The target is the DnaA N-terminal domain-containing protein from Bacillaceae.

Target sequence: MKEHHLWGQVKTKLAQKLPGPSFDTWFASTAVTVDEDWLIIECLNEIQCEWLQTTYGGLISETVREVFGRNMRIFVSVHGERQKIEKRLEQRYGAPMTFRQYITRLEQQMDELEKRIDQYARIIDELLASRPIH

Starting minibinder sequence: MSKKEVSEEEAEEALEVILDVLNQFSQNPDALKSKTTKEKIFNAFKKIVESDLKLDDKIFEKYSKDLSPRQKRLFKKILNLAKKFRALRNQ

The two are predicted to dock like this:
């Protein structure tokens, strides 16, 4: 409910930042779902999805930050593509995987990266503190 | 002279590669398994370490403005890790 209003405000700001035909082509038909820090933008087709991700990715992020008051993790998907992603993930992992599980795995991947960076930093800190023999 | 010169332009290009890889990790759950992605981030990180680019708050702000809070935290940790490698190299 609140998220629906906020996306409407984002689209209004985008309409002010873009020529009318560009907004109508790429943004007018979009809808969103908000899940915690994720903003899932749904498009009608693959061409729209690719343009939003590539050409307008920065603009979308900036405008979402302005309206939502915080940075959001943005995922752009074609309508029905979530089901395709879930099917592909089920095939890869040998078990059903929902879209929420897909998002959770992305977060776990970021956690693993962060842990590895922290581990390397600790090792370097230990090397620096030991003052090796000259 | 054991220092290797990487221009500030090359280092800033490497920062952009790091940002691209962070976006890939946020969209592809298998990005950490990709040999190509690992090589990209390692080579970019190496260039940053081997440069004299000042990894200060100005550079962080310049390259992090479109990052999520999670990506900003990771980017900051990566820059700090590069500083630690520079310190170790200079011992």
């Amino acid at each position: 409910m609140k998220e629906h209003h906020l996306w409407g405000q984002v689209k209004t700001k985008l309409a002010q930042k873009l020529p009318g035909p560009s907004f109508d082509t790429w943004f007018a038909s979009t809808a969103v779902t908000v899940d915690e820090d994720w903003l899932i933008i749904e498009c009608l087709n693959e061409i729209q999805c690719e343009w939003l991700q590539t050409t307008y990715g920065g603009l979308i992020s900036e405008t979402v930050r302005e309206v939502f008051g915080r940075n959001m993790r943005i995922f752009v998907s074609v309508h029905g593509e979530r089901q395709k992603i879930e099917k592909r993930l089920e095939q890869r992992y040998g078990a059903p995987m929902t879209f929420r599980q897909y998002i959770t795995r992305l977060e776990q991947q970021m956690d693993e990266l962060e842990k590895r960076i922290d581990q390397y930093a600790r090792i370097i800190d230990e090397l620096l503190a030991s003052r090796p023999i000259h | 002279m054991s220092k290797k010169e990487v221009s500030e332009e090359e280092a800033e290009e490497a920062l952009e590669v790091i940002l691209d890889v962070l976006n890939q990790f946020s969209q592809n759950p298998d990005a950490l398994k990709s040999k190509t992605t690992k090589e990209k981030i390692f080579n970019a990180f190496k260039k940053i370490v081997e440069s004299d680019l000042k990894l200060d708050d100005k550079i962080f702000e310049k390259y992090s403005k479109d990052l999520s809070p999670r990506q900003k935290r990771l980017f900051k940790k990566i820059l700090n890790l590069a500083k630690k490698f520079r310190a170790l190299r200079n011992q």

All structures and binding outcomes here are computed predictions, not measurements.

## Candidate 1

Binder Phe25 rests against target Leu113 and makes a backbone hydrogen bond to Gln109; binder Asp66 has no steady partner. Is the predicted effect of F25I/D66N on affinity positive, negative, or null?

Positive, and this becomes the current lead. Ile25 keeps the bond and packs against target Gln109 and Met110, while Asn66 meets target Thr54. Either change in packing could explain the gain.

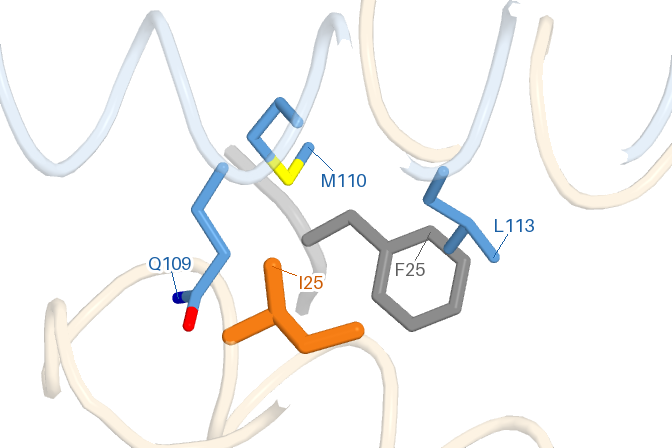
F25I beside target Gln109, Met110 and Leu113, with the old side chain gray, the new orange and target residues blue. The close-ups each come from a single predicted structure, whose polar contacts are dashed; a bond that most other predictions lack is treated as absent in the text.

## Candidate 2

Binder Asp30 forms a salt bridge with target Arg92, and Leu32 contacts target Gln109. How would you characterise the impact of D30N/L32P on the bound state?

It is predicted to be greatly destabilised. The bridge disappears, as do backbone hydrogen bonds from binder positions 31 and 32 to Gln109. Asparagine's missing charge and proline's missing amide hydrogen may both matter.

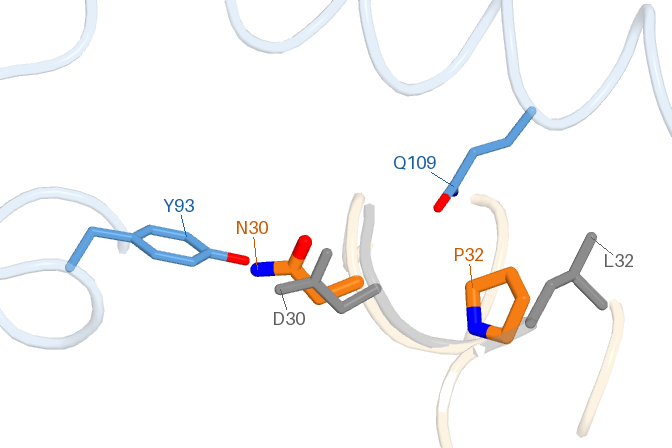
D30N/L32P with target Tyr93 and Gln109.

## Candidate 3

Binder Lys33 sits near the like charges of target Arg92 and Arg105; Ile78 packs against target Ile117. How would you rate K33W/I78T for binding?

Harmful, the prediction says. Trp33 reaches target Gln109, but Thr78 only grazes Ile117. Lost hydrophobic contact may outweigh any relief from repulsion.

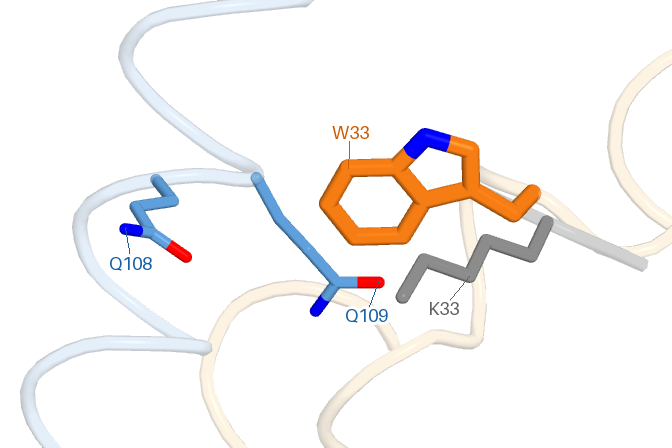
K33W beside target Gln108 and Gln109.

## Candidate 4

Binder Asn66 touches target Thr54, and Arg73 pairs with target Glu114. Does N66D/R73E raise predicted affinity, lower it, or neither?

Neither, roughly, so the current lead stays. Asp66 scarcely reaches Thr54, and Glu73 faces a like charge. Both original contacts seem dispensable, which points to F25I as the likelier source of the earlier gain.

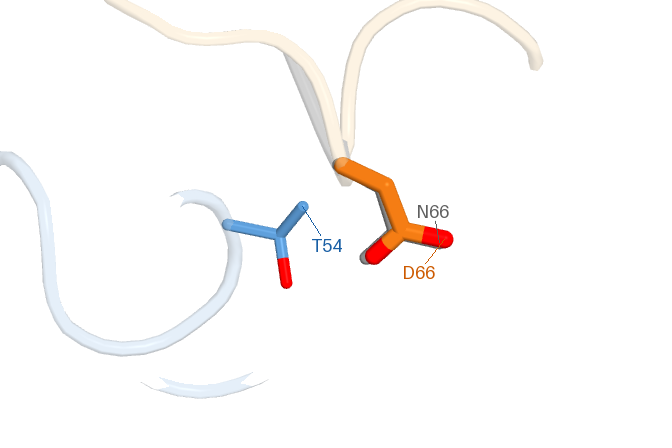
N66D beside target Thr54.

## Candidate 5

Binder Leu22 and Lys65 only brush the target. Arg70 bridges to target Asp111 and Glu114, and Ile78 meets target Ile117. What does L22F/K65F/R70V/I78H do to the bound state?

It is severely destabilised in the model, with no reliable arrangement to inspect. Removing salt bridges and making a hydrophobic contact more polar are plausible causes.

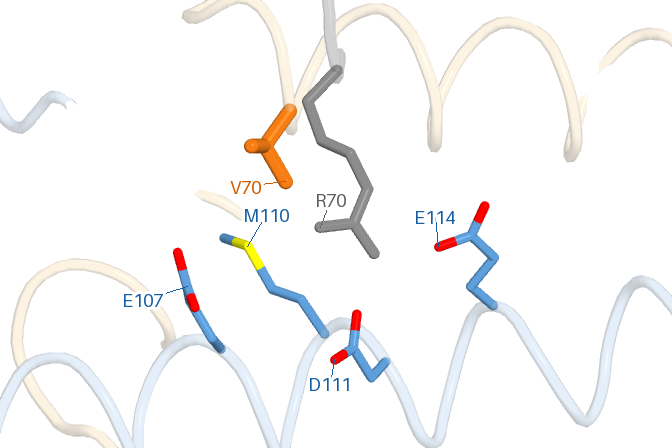
R70V with target Met110, Asp111 and Glu114.

## Candidate 6

Binder Gln27 and Pro29 both contact target Tyr102, Asp30 pairs with target Arg92, and Ala87 touches target Leu128. How does Q27V/P29K/D30A/A87V rate for binding?

Very harmful, by prediction, and the binder cannot be placed with confidence. Losing an acid and adding lysine near target Arg92 and Arg105 probably suits this loop poorly.

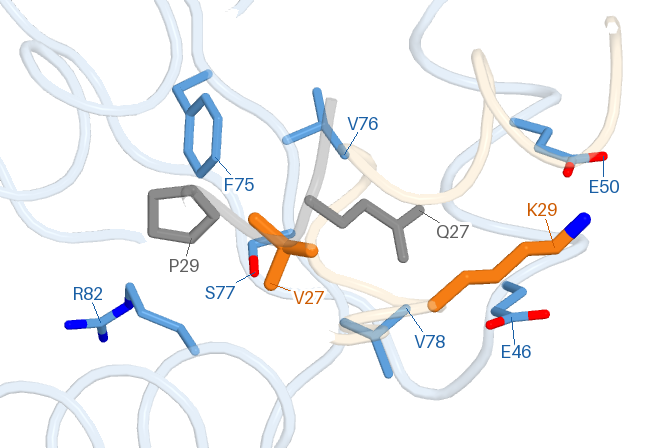
P29K/Q27V with target Glu46, Glu50 and Phe75.

## Candidate 7

Binder Ile25 lies against target Gln109 and Met110, and Leu81 against target Ile117, Tyr120 and Ala121. Is the computed effect of I25S/L81I on affinity positive, negative, or null?

Negative. Ser25 retains only the backbone bond, and Ile81 loses Tyr120. Serine may be too small, and isoleucine's branching may shorten its reach.

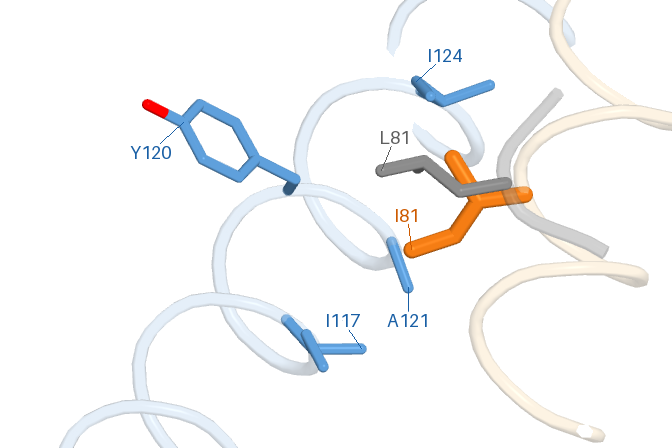
L81I among target Ile117, Tyr120, Ala121 and Ile124.

## Candidate 8

Binder Ile25 touches target Met110, while Lys84 lies across target Ala121 and Ile124 and pairs with Asp125. How does I25E/K84V affect the bound state?

The model strongly destabilises it and yields no dependable structure. Likely costs are a charge placed beside a hydrophobic surface and a forfeited salt bridge.

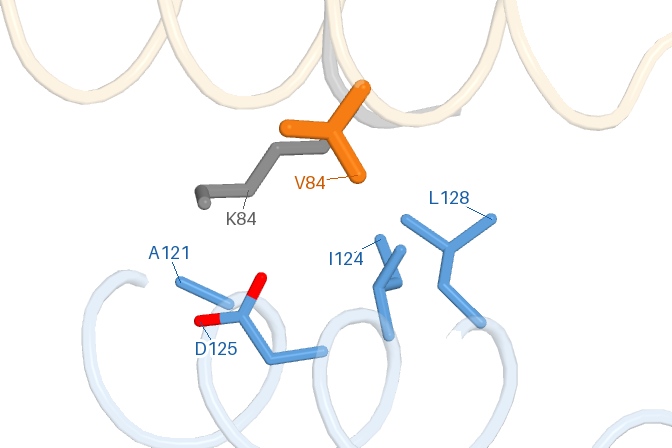
K84V with target Ala121, Ile124 and Asp125.

## Candidate 9

Binder Ile78 contacts target Ile117, and the terminal Gln91 contacts target Leu128 and Arg131. How would you rate I78F/Q91R for predicted binding?

Neutral, most likely, and it is not kept. Phe78 makes little contact with Ile117, while Arg91 hydrogen-bonds to the backbone of target Leu127 and Ser130. These changes may cancel, or both may be minor.

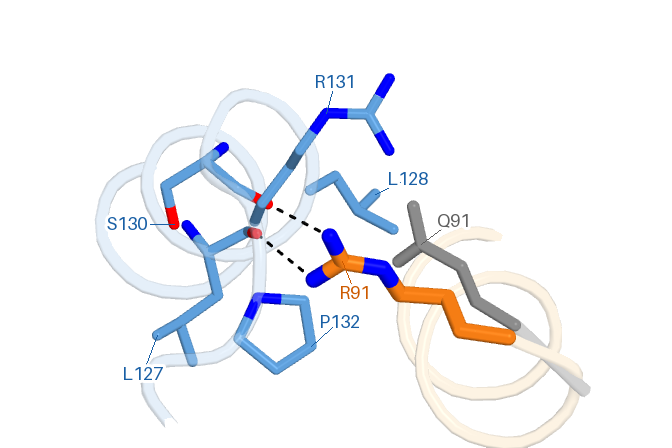
Q91R near target Leu127, Leu128 and Ser130.

## Candidate 10

Binder Asp30 pairs with target Arg92, and Leu88 covers target Ile124, Leu127 and Leu128. Which way, if any, does D30S/L88Y move predicted affinity?

Downward. Ser30 cannot form the salt bridge, and Tyr88 loses Ile124. The missing acid is again a suspect, though the bulkier tyrosine may contribute.

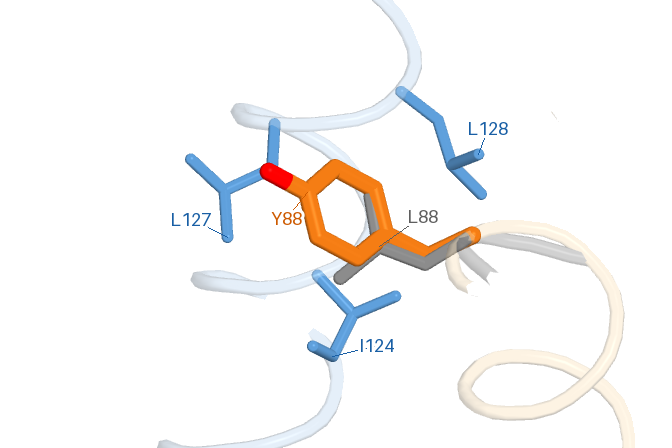
L88Y with target Ile124, Leu127 and Leu128.

## Candidate 11

Binder Ile25 packs against target Gln109 and Met110, and Arg73 bridges to target Glu114. How would you characterise the bound state after I25Y/R73E?

It is predicted to be destabilised. Tyr25 shifts its packing to target Leu113, as with the original phenylalanine, and Glu73 faces Glu114. Since candidate 4 tolerates R73E, the aromatic ring is the likelier problem.

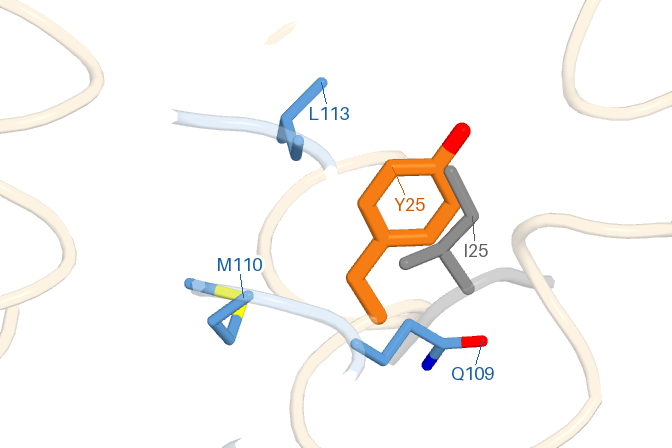
I25Y with target Gln109, Met110 and Leu113.

## Candidate 12

Binder Leu32 touches target Gln109, while Ile78, Leu81 and Phe85 line the target helix from Ile117 to Ile124. What rating does L32I/I78V/L81A/F85Y earn for binding?

Very harmful is the prediction, with no trustworthy placement. Shortening two hydrophobic side chains probably leaves gaps between the helices, though no replacement is tested alone.

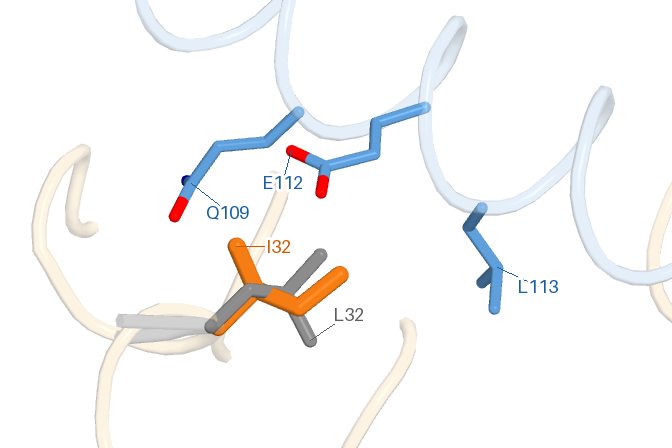
L32I beside target Gln109, Glu112 and Leu113.

## Candidate 13

Binder Gln27 makes a backbone hydrogen bond to target Tyr102, and Ile78 meets target Ile117. Is the expected effect of Q27M/I78F on affinity positive, negative, or null?

About null, leaving the current lead in place. Met27 preserves the bond, which needs no particular side chain. Phe78 again only skims Ile117, so close packing there seems optional, at least with a hydrophobic residue.

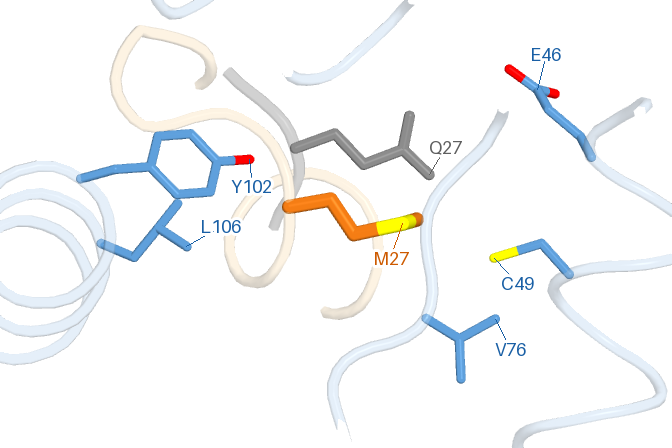
Q27M near target Glu46, Tyr102 and Leu106.

## Candidate 14

Binder Gln27 bonds to target Tyr102, and Lys65 brushes target Thr54. Arg73 and Lys84 pair with target Glu114 and Asp125, respectively. What happens to the bound state with Q27M/K65N/R73K/K84F?

It is greatly destabilised in the model. Met27 and Lys73 preserve their predecessors' bonds, and Asn65 has no steady partner. Phe84 still touches target Ala121 and Ile124 but cannot pair with Asp125, probably the main loss.

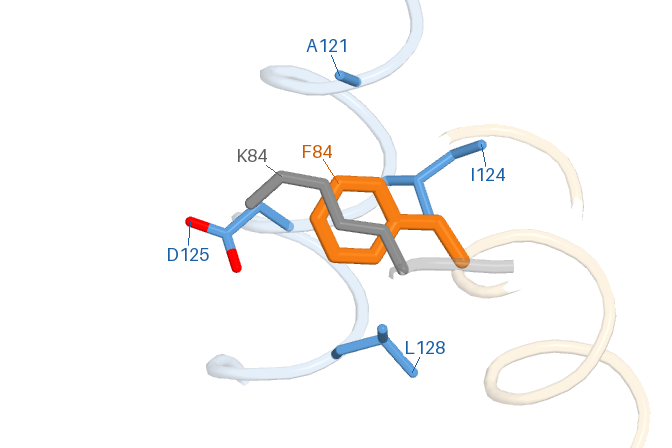
K84F with target Ala121, Ile124 and Asp125.

## Candidate 15

Binder Ile25 and Asn28 make backbone bonds to target Gln109, Gln27 makes one to target Tyr102, and Asp30 pairs with target Arg92. How would you rate I25M/Q27K/N28D/D30E for predicted binding?

Beneficial, most likely, and it becomes the current lead. The backbone bonds survive, and Met25 spans target Gln109, Met110 and Leu113. Lys27 pairs with target Glu46, Asp28 with target Arg88, and the longer Glu30 with both Arg88 and Arg92. Better charge matching and broader packing plausibly share the credit.

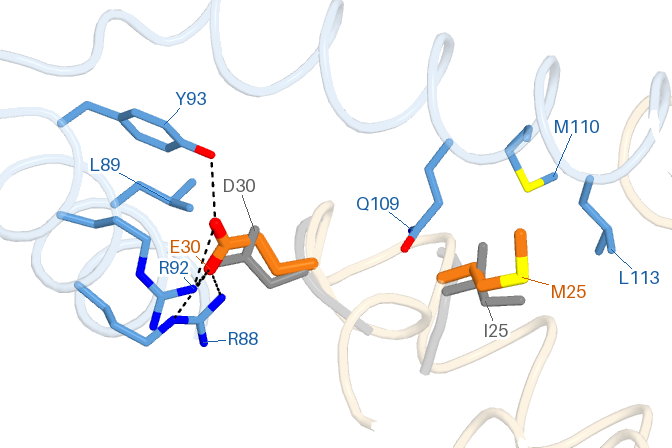
I25M/D30E with target Arg88, Arg92, Met110 and Leu113.

## Candidate 16

Binder Asp28 pairs with target Arg88, and Lys77 with target Glu114 and Asp118. Pro29 nestles against target Tyr102 and Leu106, and Leu88 against target Leu127 and Leu128. Does D28K/P29H/K77L/L88E raise predicted affinity, lower it, or neither?

It lowers it sharply, leaving the complex's structure uncertain. The replacements probably spoil charge pairing and hydrophobic packing together.

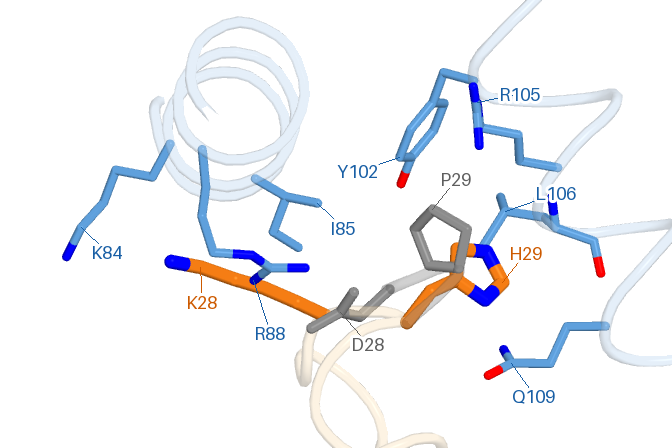
P29H/D28K near target Arg88, Tyr102 and Arg105.

## Candidate 17

Binder Met25 and Pro29 pack around target Met110 and Leu106, while Arg70 and Lys84 pair with target acids. What is the impact of M25H/P29H/R70E/K84E on the bound state?

Heavy destabilisation is predicted, and no convincing arrangement emerges. The new glutamates would be expected to repel target Asp111, Glu114 and Asp125, and the histidines may pack poorly.

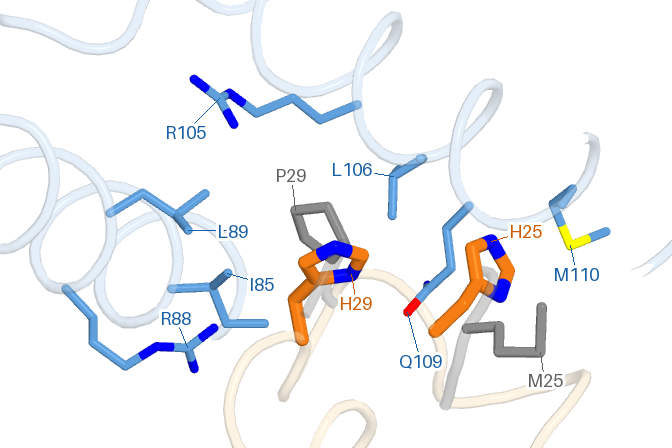
P29H/M25H with target Leu106, Gln109 and Met110.

## Candidate 18

Binder Glu30 bridges to target Arg88 and Arg92, and Arg70 to target Asp111 and Glu114. How does E30A/R70L rate for binding?

Harmful, according to the model. Ala30 hardly reaches the target, while Leu70 still rests on target Met110 but loses arginine's hydrogen bond to its backbone. Packing apparently cannot make up for the salt bridges lost at both positions.

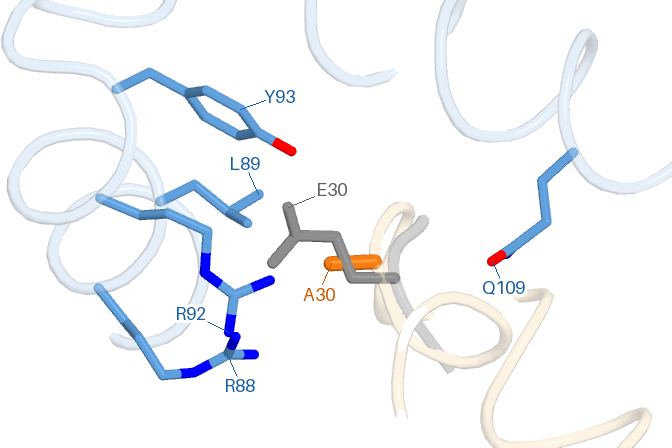
E30A near target Arg88, Leu89 and Arg92.

## Candidate 19

Binder Met25 and Phe85 touch target Met110 and Ile124, respectively. Glu30 pairs with target Arg88 and Arg92, and Lys84 with target Asp125. Is the predicted effect of M25R/E30K/K84L/F85I on affinity positive, negative, or null?

Strongly negative, with contacts too uncertain to read. Lysine facing arginines, a charge at position 25 and the missing Asp125 bridge could all contribute.

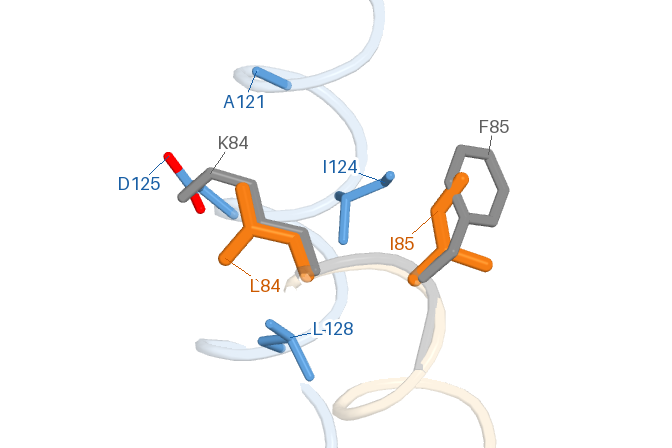
K84L/F85I with target Ala121, Ile124 and Asp125.

## What the target wants

The best design is candidate 15, which carries F25M/Q27K/N28D/D30E/D66N relative to the start. It is predicted to bind far better than the starting binder, with a confidently modelled interface.

Final sequence: MSKKEVSEEEAEEALEVILDVLNQMSKDPEALKSKTTKEKIFNAFKKIVESDLKLDDKIFEKYSKNLSPRQKRLFKKILNLAKKFRALRNQ

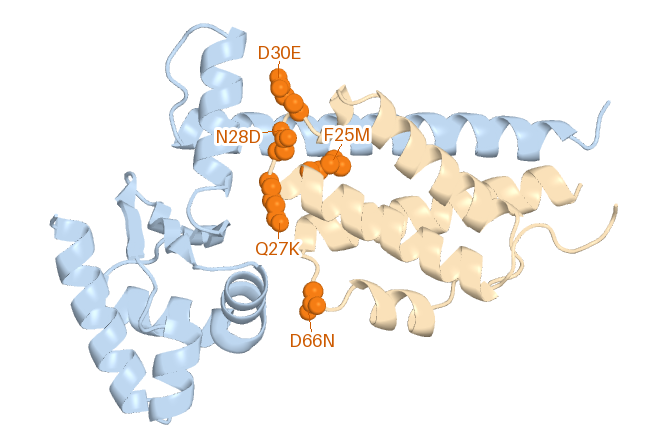
The final complex, with the target pale blue, the binder pale orange and side chains that differ from the start as orange spheres.

The predictions favor two binder regions, although grouped replacements make individual roles inferences. At the end of the first helix and in the following loop, they favor a nonaromatic hydrophobic residue at 25, lysine at 27, proline at 29, and acids at 28 and 30 facing the target's Arg88 and Arg92 patch. The backbone should remain able to hydrogen-bond to target Gln109 and Tyr102.

Along the binder's fourth helix, they favor positive side chains at 70, 77 and 84 against target Asp111, Glu114, Asp118 and Asp125. Hydrophobic residues at binder positions 78, 81, 85 and 88 cover the target's stripe from Ile117 to Leu128. Binder positions 66, 73 and 91 appear more forgiving.

The predictions argue against removing or reversing the main paired charges, putting proline at binder position 32, and making the hydrophobic contacts smaller or more polar.